The target was the GYD domain-containing protein from Rhodobacterales.

Target sequence: MTLQLLCSFTATDDGWQAAYDQSAETRAQAGLTQLQLWRAADEPGTVWALYGVNDRAKAQGWLDGAAQLSGGRVASASFLTTL

Starting nanobody, numbered sequentially along the chain: QVQLQESGGGLVQAGDSLRLSCAASGRTSSISTMGWFRQAPGKEREFVAASGSYTEYADSVKGRFTISRNNAKNTVYLQMNSLKPEDTAVYYCVAVTRDVNAYTGTQTVTEYWGQGTQVTVSS

The two are predicted to dock like this:
């Protein structure tokens, strides 16, 4: 079973993309592989990302730390398994 | 339900130090992370530092700024040393709460922002 993580971000600042890109190494060290990145079609200040999860504990550590502020301002997160 | 009040800003000269404070009130027991952003005139708001499960700094301030917390007072501090004119900005305190839905496991984050305190560094 492949574990995945679906996140939304508060991306209301024009600099959101640059901050997100600068955090790529931090996400990689948390075992996250970016699978998709979307802007919400009807809510332009919201970005969605889907990640493959290599290590659930490291992914949770990322959510507890950098993801909240420096890593892109995650607004919501759900762990998912592929059907 | 969390209110934040920054203090400690002001006008200083390059090379000086300054300490910012941010006091949280309201439902403070649910705060998971506190931190600082800044916005210089004509620039986008940028991350400065955060204190929660981890401590994080923007690369531009590492080695010069230190974040600390006094949990008994629900207060976060930013000690700013070796200030440069580039550090001139309005500094905003931020606190986040994180809730986990017991049924779905979904984690939701709410952000609370202060009104900001001006820091001006003259050359």
């Amino acid at each position: 079973m492949t574990l995945q993580l679906l996140c939304s971000f508060t991306a209301t600042d024009d600099g959101w993309q640059a901050a997100y890109d600068q955090s790529a190494e931090t996400r990689a060290q948390a075992g996250l592989t970016q699978l998709q990145l979307w802007r919400a079609a009807d809510e332009p200040g919201t970005v969605w990302a889907l990640y493959g999860v290599n290590d659930r504990a490291k992914a949770q550590g990322w959510l507890d730390g950098a993801a909240q502020l420096s890593g892109g301002r995650v607004a919501s997160a759900s762990f998912l398994t592929t059907l | 339900q969390v209110q934040l009040q920054e203090s400690g800003g002001g006008l200083v000269q390059a090379g000086d130090s300054l300490r910012l404070s941010c006091a949280a009130s309201g439902r403070t027991s649910s705060i998971s992370t506190m931190g600082w952003f800044r916005q210089a005139p004509g620039k986008e708001r940028e991350f400065v530092a955060a204190s929660g499960s981890y401590t994080e700094y923007a690369d531009s301030v590492k080695g010069r700024f230190t974040i600390s917390r006094n949990n008994a007072k629900n207060t976060v501090y930013l000690q700013m040393n070796s200030l440069k004119p580039e550090d001139t900005a309005v500094y905003y305190c931020v606190a986040v709460t994180r809730d986990v839905n017991a049924y779905t496991g979904t984690q939701t984050v709410t952000e609370y922002w202060g009104q900001g305190t001006q820091v001006t560094v003259s050359s």

All structures and effects here were computed, and none was measured.

## Trial 1

Our calculations indicated that Glu111Asp, in the binder's CDR3, strongly disfavored complex formation. The shorter acid kept the salt bridge to target Arg73, but binder Ser32 and Thr33 lost their hydrogen bonds to target Gln68. Keeping the bridge with less reach may have shifted the binder. The starting design remained the parent.

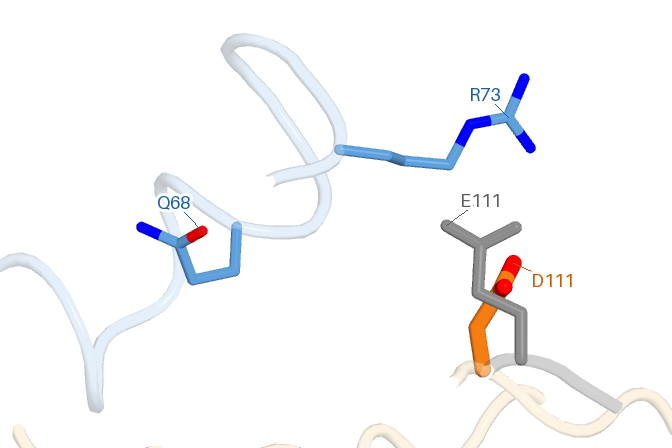
Glu111Asp near target Gln68 and Arg73, with the old side chain gray, the new one orange and target residues blue. The close-ups each come from a single predicted structure, whose polar contacts are dashed; the description keeps to bonds found in a majority of the models.

## Trial 2

The CDR1 variant Thr33Val was predicted to bind about as well as the parent and was not kept. Valine traded threonine's hydrogen bond to target Gln68 for packing against Gly65 and Gln68, while still touching Leu69. Binder Ser32 also lost its bond to Gln68, so those two bonds alone seemed unlikely to explain trial 1.

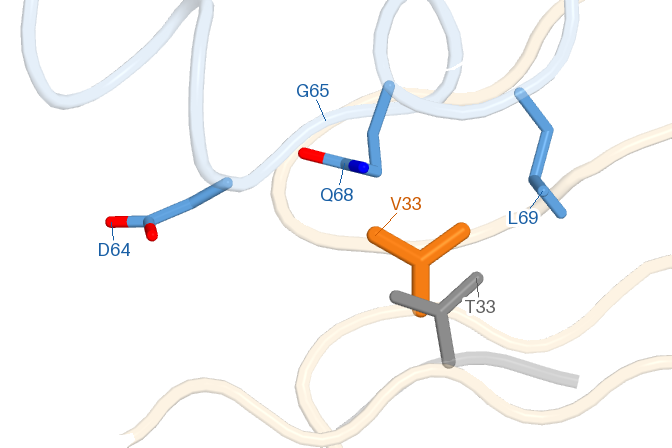
Thr33Val with target Gly65, Gln68 and Leu69.

## Trial 3

The expected effect of Ser32Thr/Val94Phe on affinity was highly detrimental. No reliable complex emerged. In the parent, Ser32 hydrogen-bonded to target Gln68, and Val94 in CDR3 lay against target Leu69. A phenyl ring may have crowded that leucine, though neither mutation was tested alone.

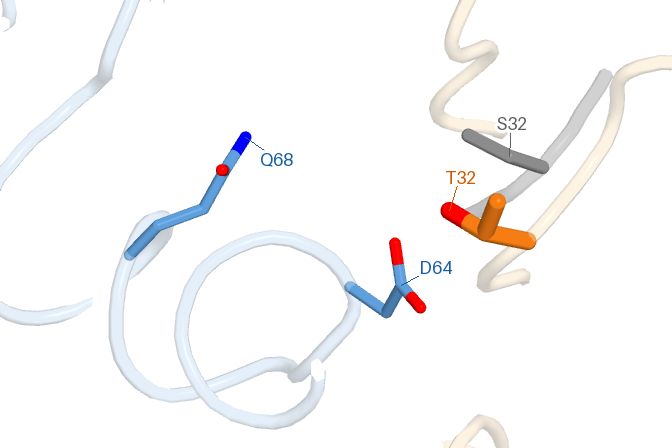
Ser32Thr with target Asp64 and Gln68.

## Trial 4

For Thr33Val/Ala50Arg/Tyr54Phe, the predicted outcome was a loss of affinity. In CDR2, Arg50 gave up alanine's contact with target Leu69 and hydrogen-bonded to the Gly65 backbone, while Phe54 touched Gly65 and Ala66 instead of Gly61 and Gly65. Framework Phe47 also lost Leu69. Since Thr33Val alone had been neutral, the CDR2 pair probably caused the loss, perhaps by loosening the nonpolar cover around that leucine.

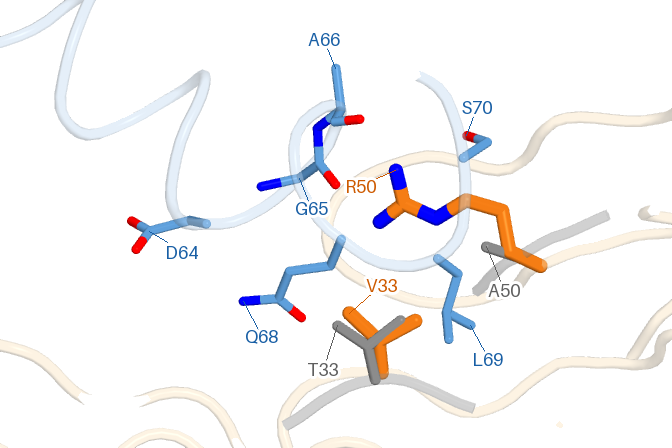
Thr33Val and Ala50Arg with target Gly65, Gln68 and Leu69.

## Trial 5

According to the model, Ser53Thr/Gln107Asn/Thr108Asp likely diminished binding greatly. The binder could not be placed with confidence. Previously, Ser53 had rested on target Asp64, Thr108 had only grazed the target, and Gln107 had hydrogen-bonded to target Gln60 while pairing backbones with Ala77. Asparagine may have been too short to reach Gln60, but its share was unresolved.

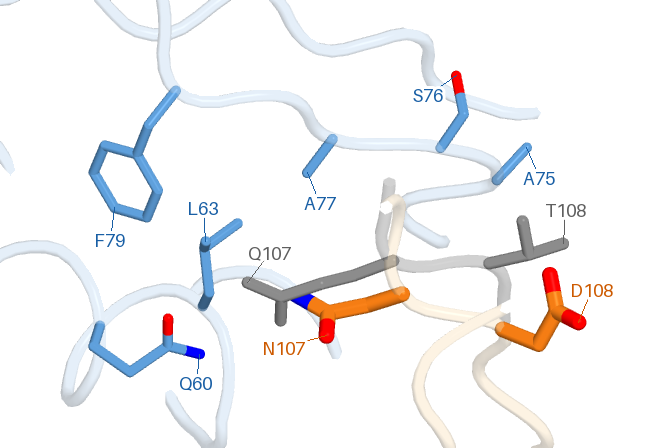
Gln107Asn and Thr108Asp with target Gln60, Ser76 and Ala77.

## Trial 6

The computed affinity of Val96Tyr/Thr108Asn/Glu111Trp came out far behind the parent's. These CDR3 mutations left no dependable binding geometry. Val96 had fitted against target Gln68 and Leu69, and Glu111 had paired with Arg73, so two large aromatics may have overfilled this region.

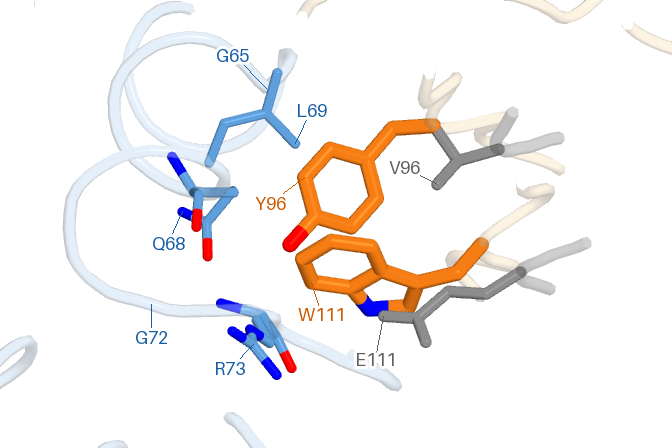
Val96Tyr and Glu111Trp with target Gln68, Leu69 and Arg73.

## Trial 7

Our calculations indicated that Tyr54His/Gly105Ser/Thr108Ser disfavored complex formation. Tyr54 had lain over target Gly61 and Gly65, where the absence of side chains lets a ring approach the helix, but the smaller histidine hardly reached them. Positions 105 and 108 stayed marginal. Lost ring packing was a plausible but unisolated cause.

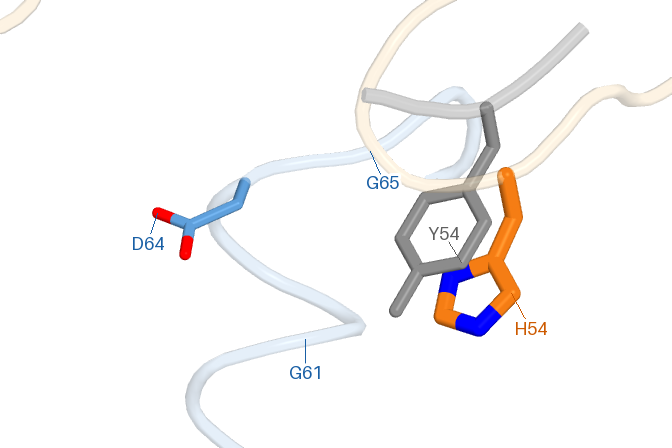
Tyr54His with target Gly61 and Gly65.

## Trial 8

Glu111Arg and the parent were predicted to bind about equally, and the parent stayed. The salt bridge to target Arg73 became a like-charge approach, but arginine packed against that residue and hydrogen-bonded to the backbones of target Gln68 and Val74. These contacts apparently compensated. Taken with Glu111Asp, this suggested that reach mattered more than charge here.

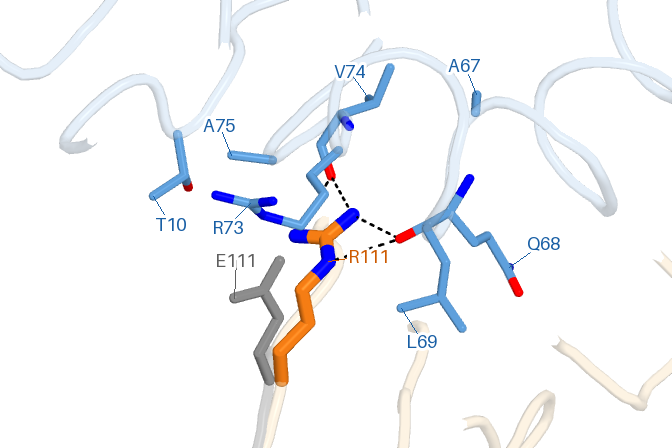
Glu111Arg with target Gln68, Arg73 and Val74.

## Trial 9

The modelled effect of Ser32Tyr/Arg98Leu/Gln107Arg on affinity was severely detrimental. No credible complex formed. The mutations replaced the binder's polar partners for target Gln68, Asp64 and Gln60, respectively. Leucine could not reproduce the salt bridge from Arg98 in CDR3 to Asp64, though any of the three might have contributed.

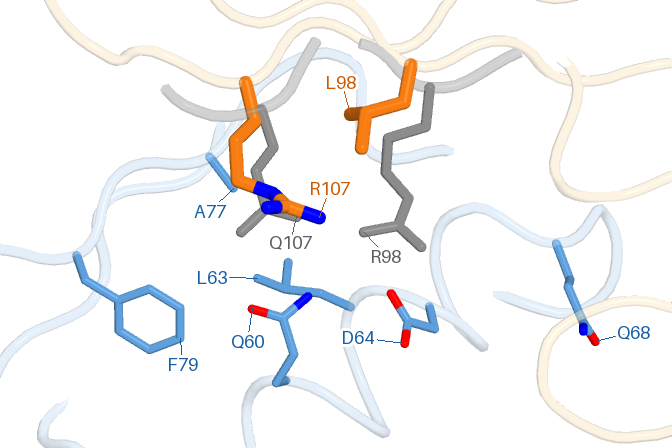
Arg98Leu and Gln107Arg with target Gln60, Asp64 and Gln68.

## Trial 10

Ala50Ile/Gln107Leu gave a large predicted loss of affinity. Its position on the target was uncertain. Isoleucine added bulk where alanine had met target Leu69, and leucine lacked the amide that had bonded to target Gln60. Either could have been responsible.

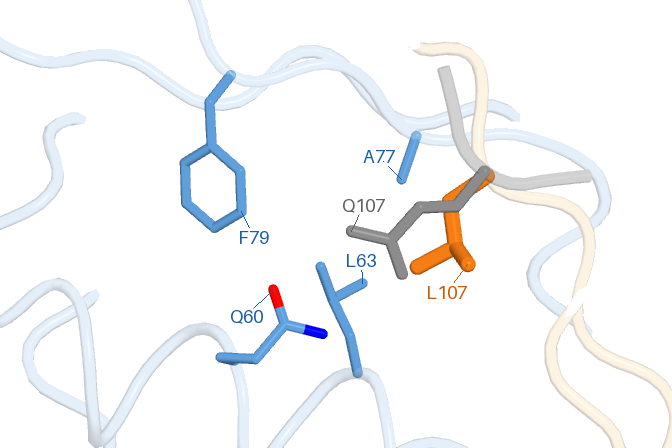
Gln107Leu with target Gln60, Leu63 and Ala77.

## Trial 11

From what the model said, Arg98Lys likely enhanced binding. Lysine kept the salt bridge to target Asp64 without arginine's packing against it, and binder Ser53 gained a hydrogen bond to the Asp64 backbone. The slimmer cation may have let CDR2 settle more favorably. This variant became the parent.

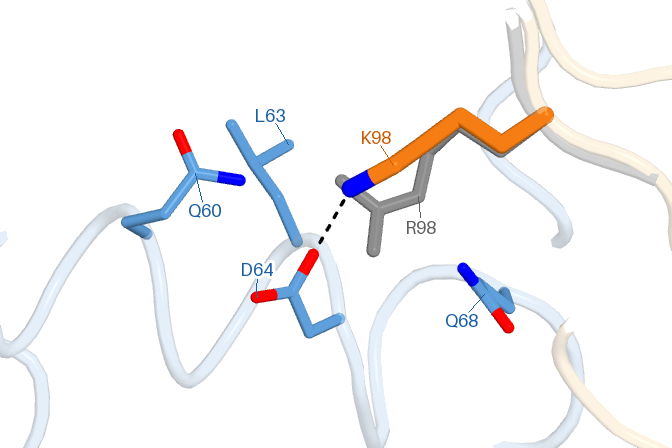
Arg98Lys with target Gln60, Asp64 and Gln68.

## Trial 12

In predicted affinity, Ser30Gly/Thr33Val/Val109Phe came out ahead of the parent and replaced it. Phe109 in CDR3 preserved valine's packing and backbone pairing with target Ala75 and also reached Leu63, Gln68 and Val74. Val33 covered target Gly65, Gln68 and Leu69, while position 30 made no lasting contact. With Thr33Val neutral earlier, the ring bridging the target's helix and strand was the likeliest contributor, although it was not tested alone.

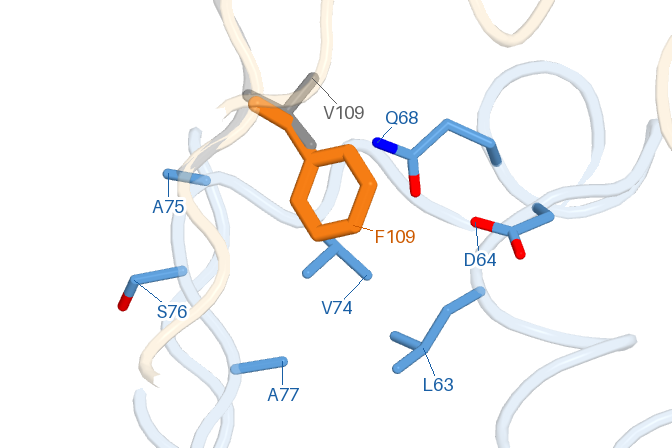
Val109Phe with target Leu63, Gln68, Val74 and Ala75.

## Trial 13

Our calculations indicated that Gly52Arg, in CDR2, was roughly neutral toward complex formation. Where glycine had scarcely touched the target, arginine leaned on Asp64 and hydrogen-bonded to its backbone. Binder Ala50, however, lost target Ala66 and Leu69, possibly cancelling the gain. Glycine was retained.

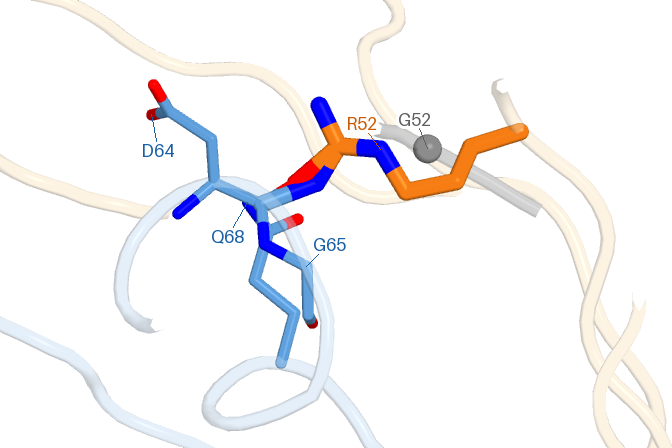
Gly52Arg with target Asp64 and Gly65.

## Trial 14

Tyr54Arg was expected to bind much like the parent and was not adopted. Tyrosine by now lay against target Gly61, Trp62 and Gly65 through Ala67, whereas arginine kept only the backbone hydrogen bond with Ala66. Binder Glu56 picked up Ala67, but the contacts did not explain why losing so much packing cost so little.

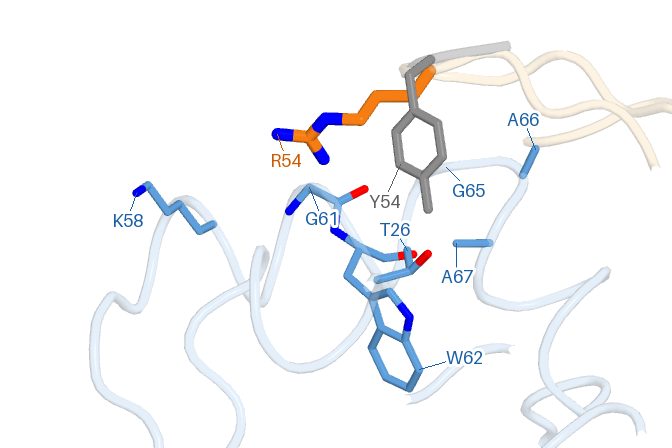
Tyr54Arg with target Gly61, Trp62, Gly65 and Ala66.

## Trial 15

The predicted effect of Gly105Leu/Gln107Val on affinity was detrimental. Val107 maintained the backbone pairing with target Ala77 but lost the hydrogen bond to Gln60, and Leu105, like glycine, only skimmed Ala77. The missing amide was the likelier cause, although Gln107 was never mutated alone.

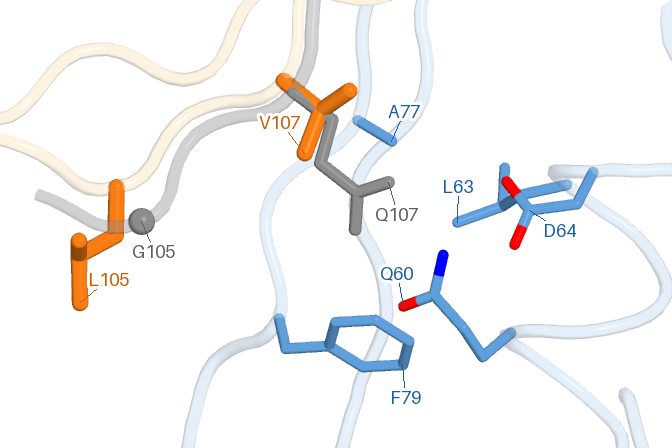
Gly105Leu and Gln107Val with target Gln60 and Ala77.

## Trial 16

For Thr106Leu/Thr110Glu, both in CDR3, the predicted outcome was a gain of affinity. Leu106 gave up threonine's hydrogen bond to target Ser78 and only brushed the strand. Position 110, previously without steady contact, now just reached target Arg73. Charge attraction may have helped, but these faint contacts did not account for the gain. Both mutations were kept.

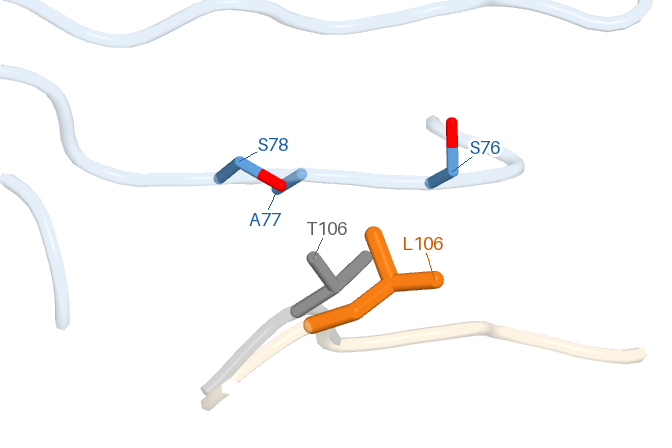
Thr106Leu with target Ser76, Ala77 and Ser78.

## Final design

The best design carried Ser30Gly/Thr33Val/Arg98Lys/Thr106Leu/Val109Phe/Thr110Glu. It was predicted to bind far better than the starting nanobody, with a confidently modelled interface.

Final sequence: QVQLQESGGGLVQAGDSLRLSCAASGRTSGISVMGWFRQAPGKEREFVAASGSYTEYADSVKGRFTISRNNAKNTVYLQMNSLKPEDTAVYYCVAVTKDVNAYTGLQTFEEYWGQGTQVTVSS

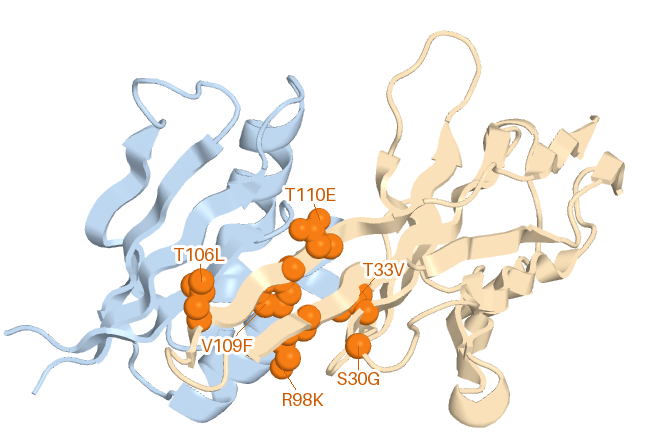
The whole final complex, with the target pale blue, the binder pale orange and side chains that differ from the start as orange spheres.

## What the target wanted

On the target's helix, the predictions favored a nonpolar cradle for Leu69, built from binder Val33, Phe37, Phe47, Ala50, Val94 and Val96. Every variant that enlarged position 50, 94 or 96 fared worse, though always alongside other mutations. Target Asp64 suited a cation at binder position 98, with lysine preferred to arginine. Binder Ser53 and Tyr54 hydrogen-bonded to the nearby target backbone, and arginine could stand in for the tyrosine.

Along the target's strand, the favored designs paired the backbones of binder residues 107 and 109 with Ala77 and Ala75. They combined a glutamine at 107, reaching target Gln60, with a phenylalanine at 109, covering Leu63 and Val74. Beside target Arg73, a long, flexible glutamate or arginine served at binder position 111.

The predictions argued against shortening position 111 to aspartate and, less directly, against crowding Leu69 or replacing Gln107. Added contacts alone did not reliably improve predicted binding, as Gly52Arg showed.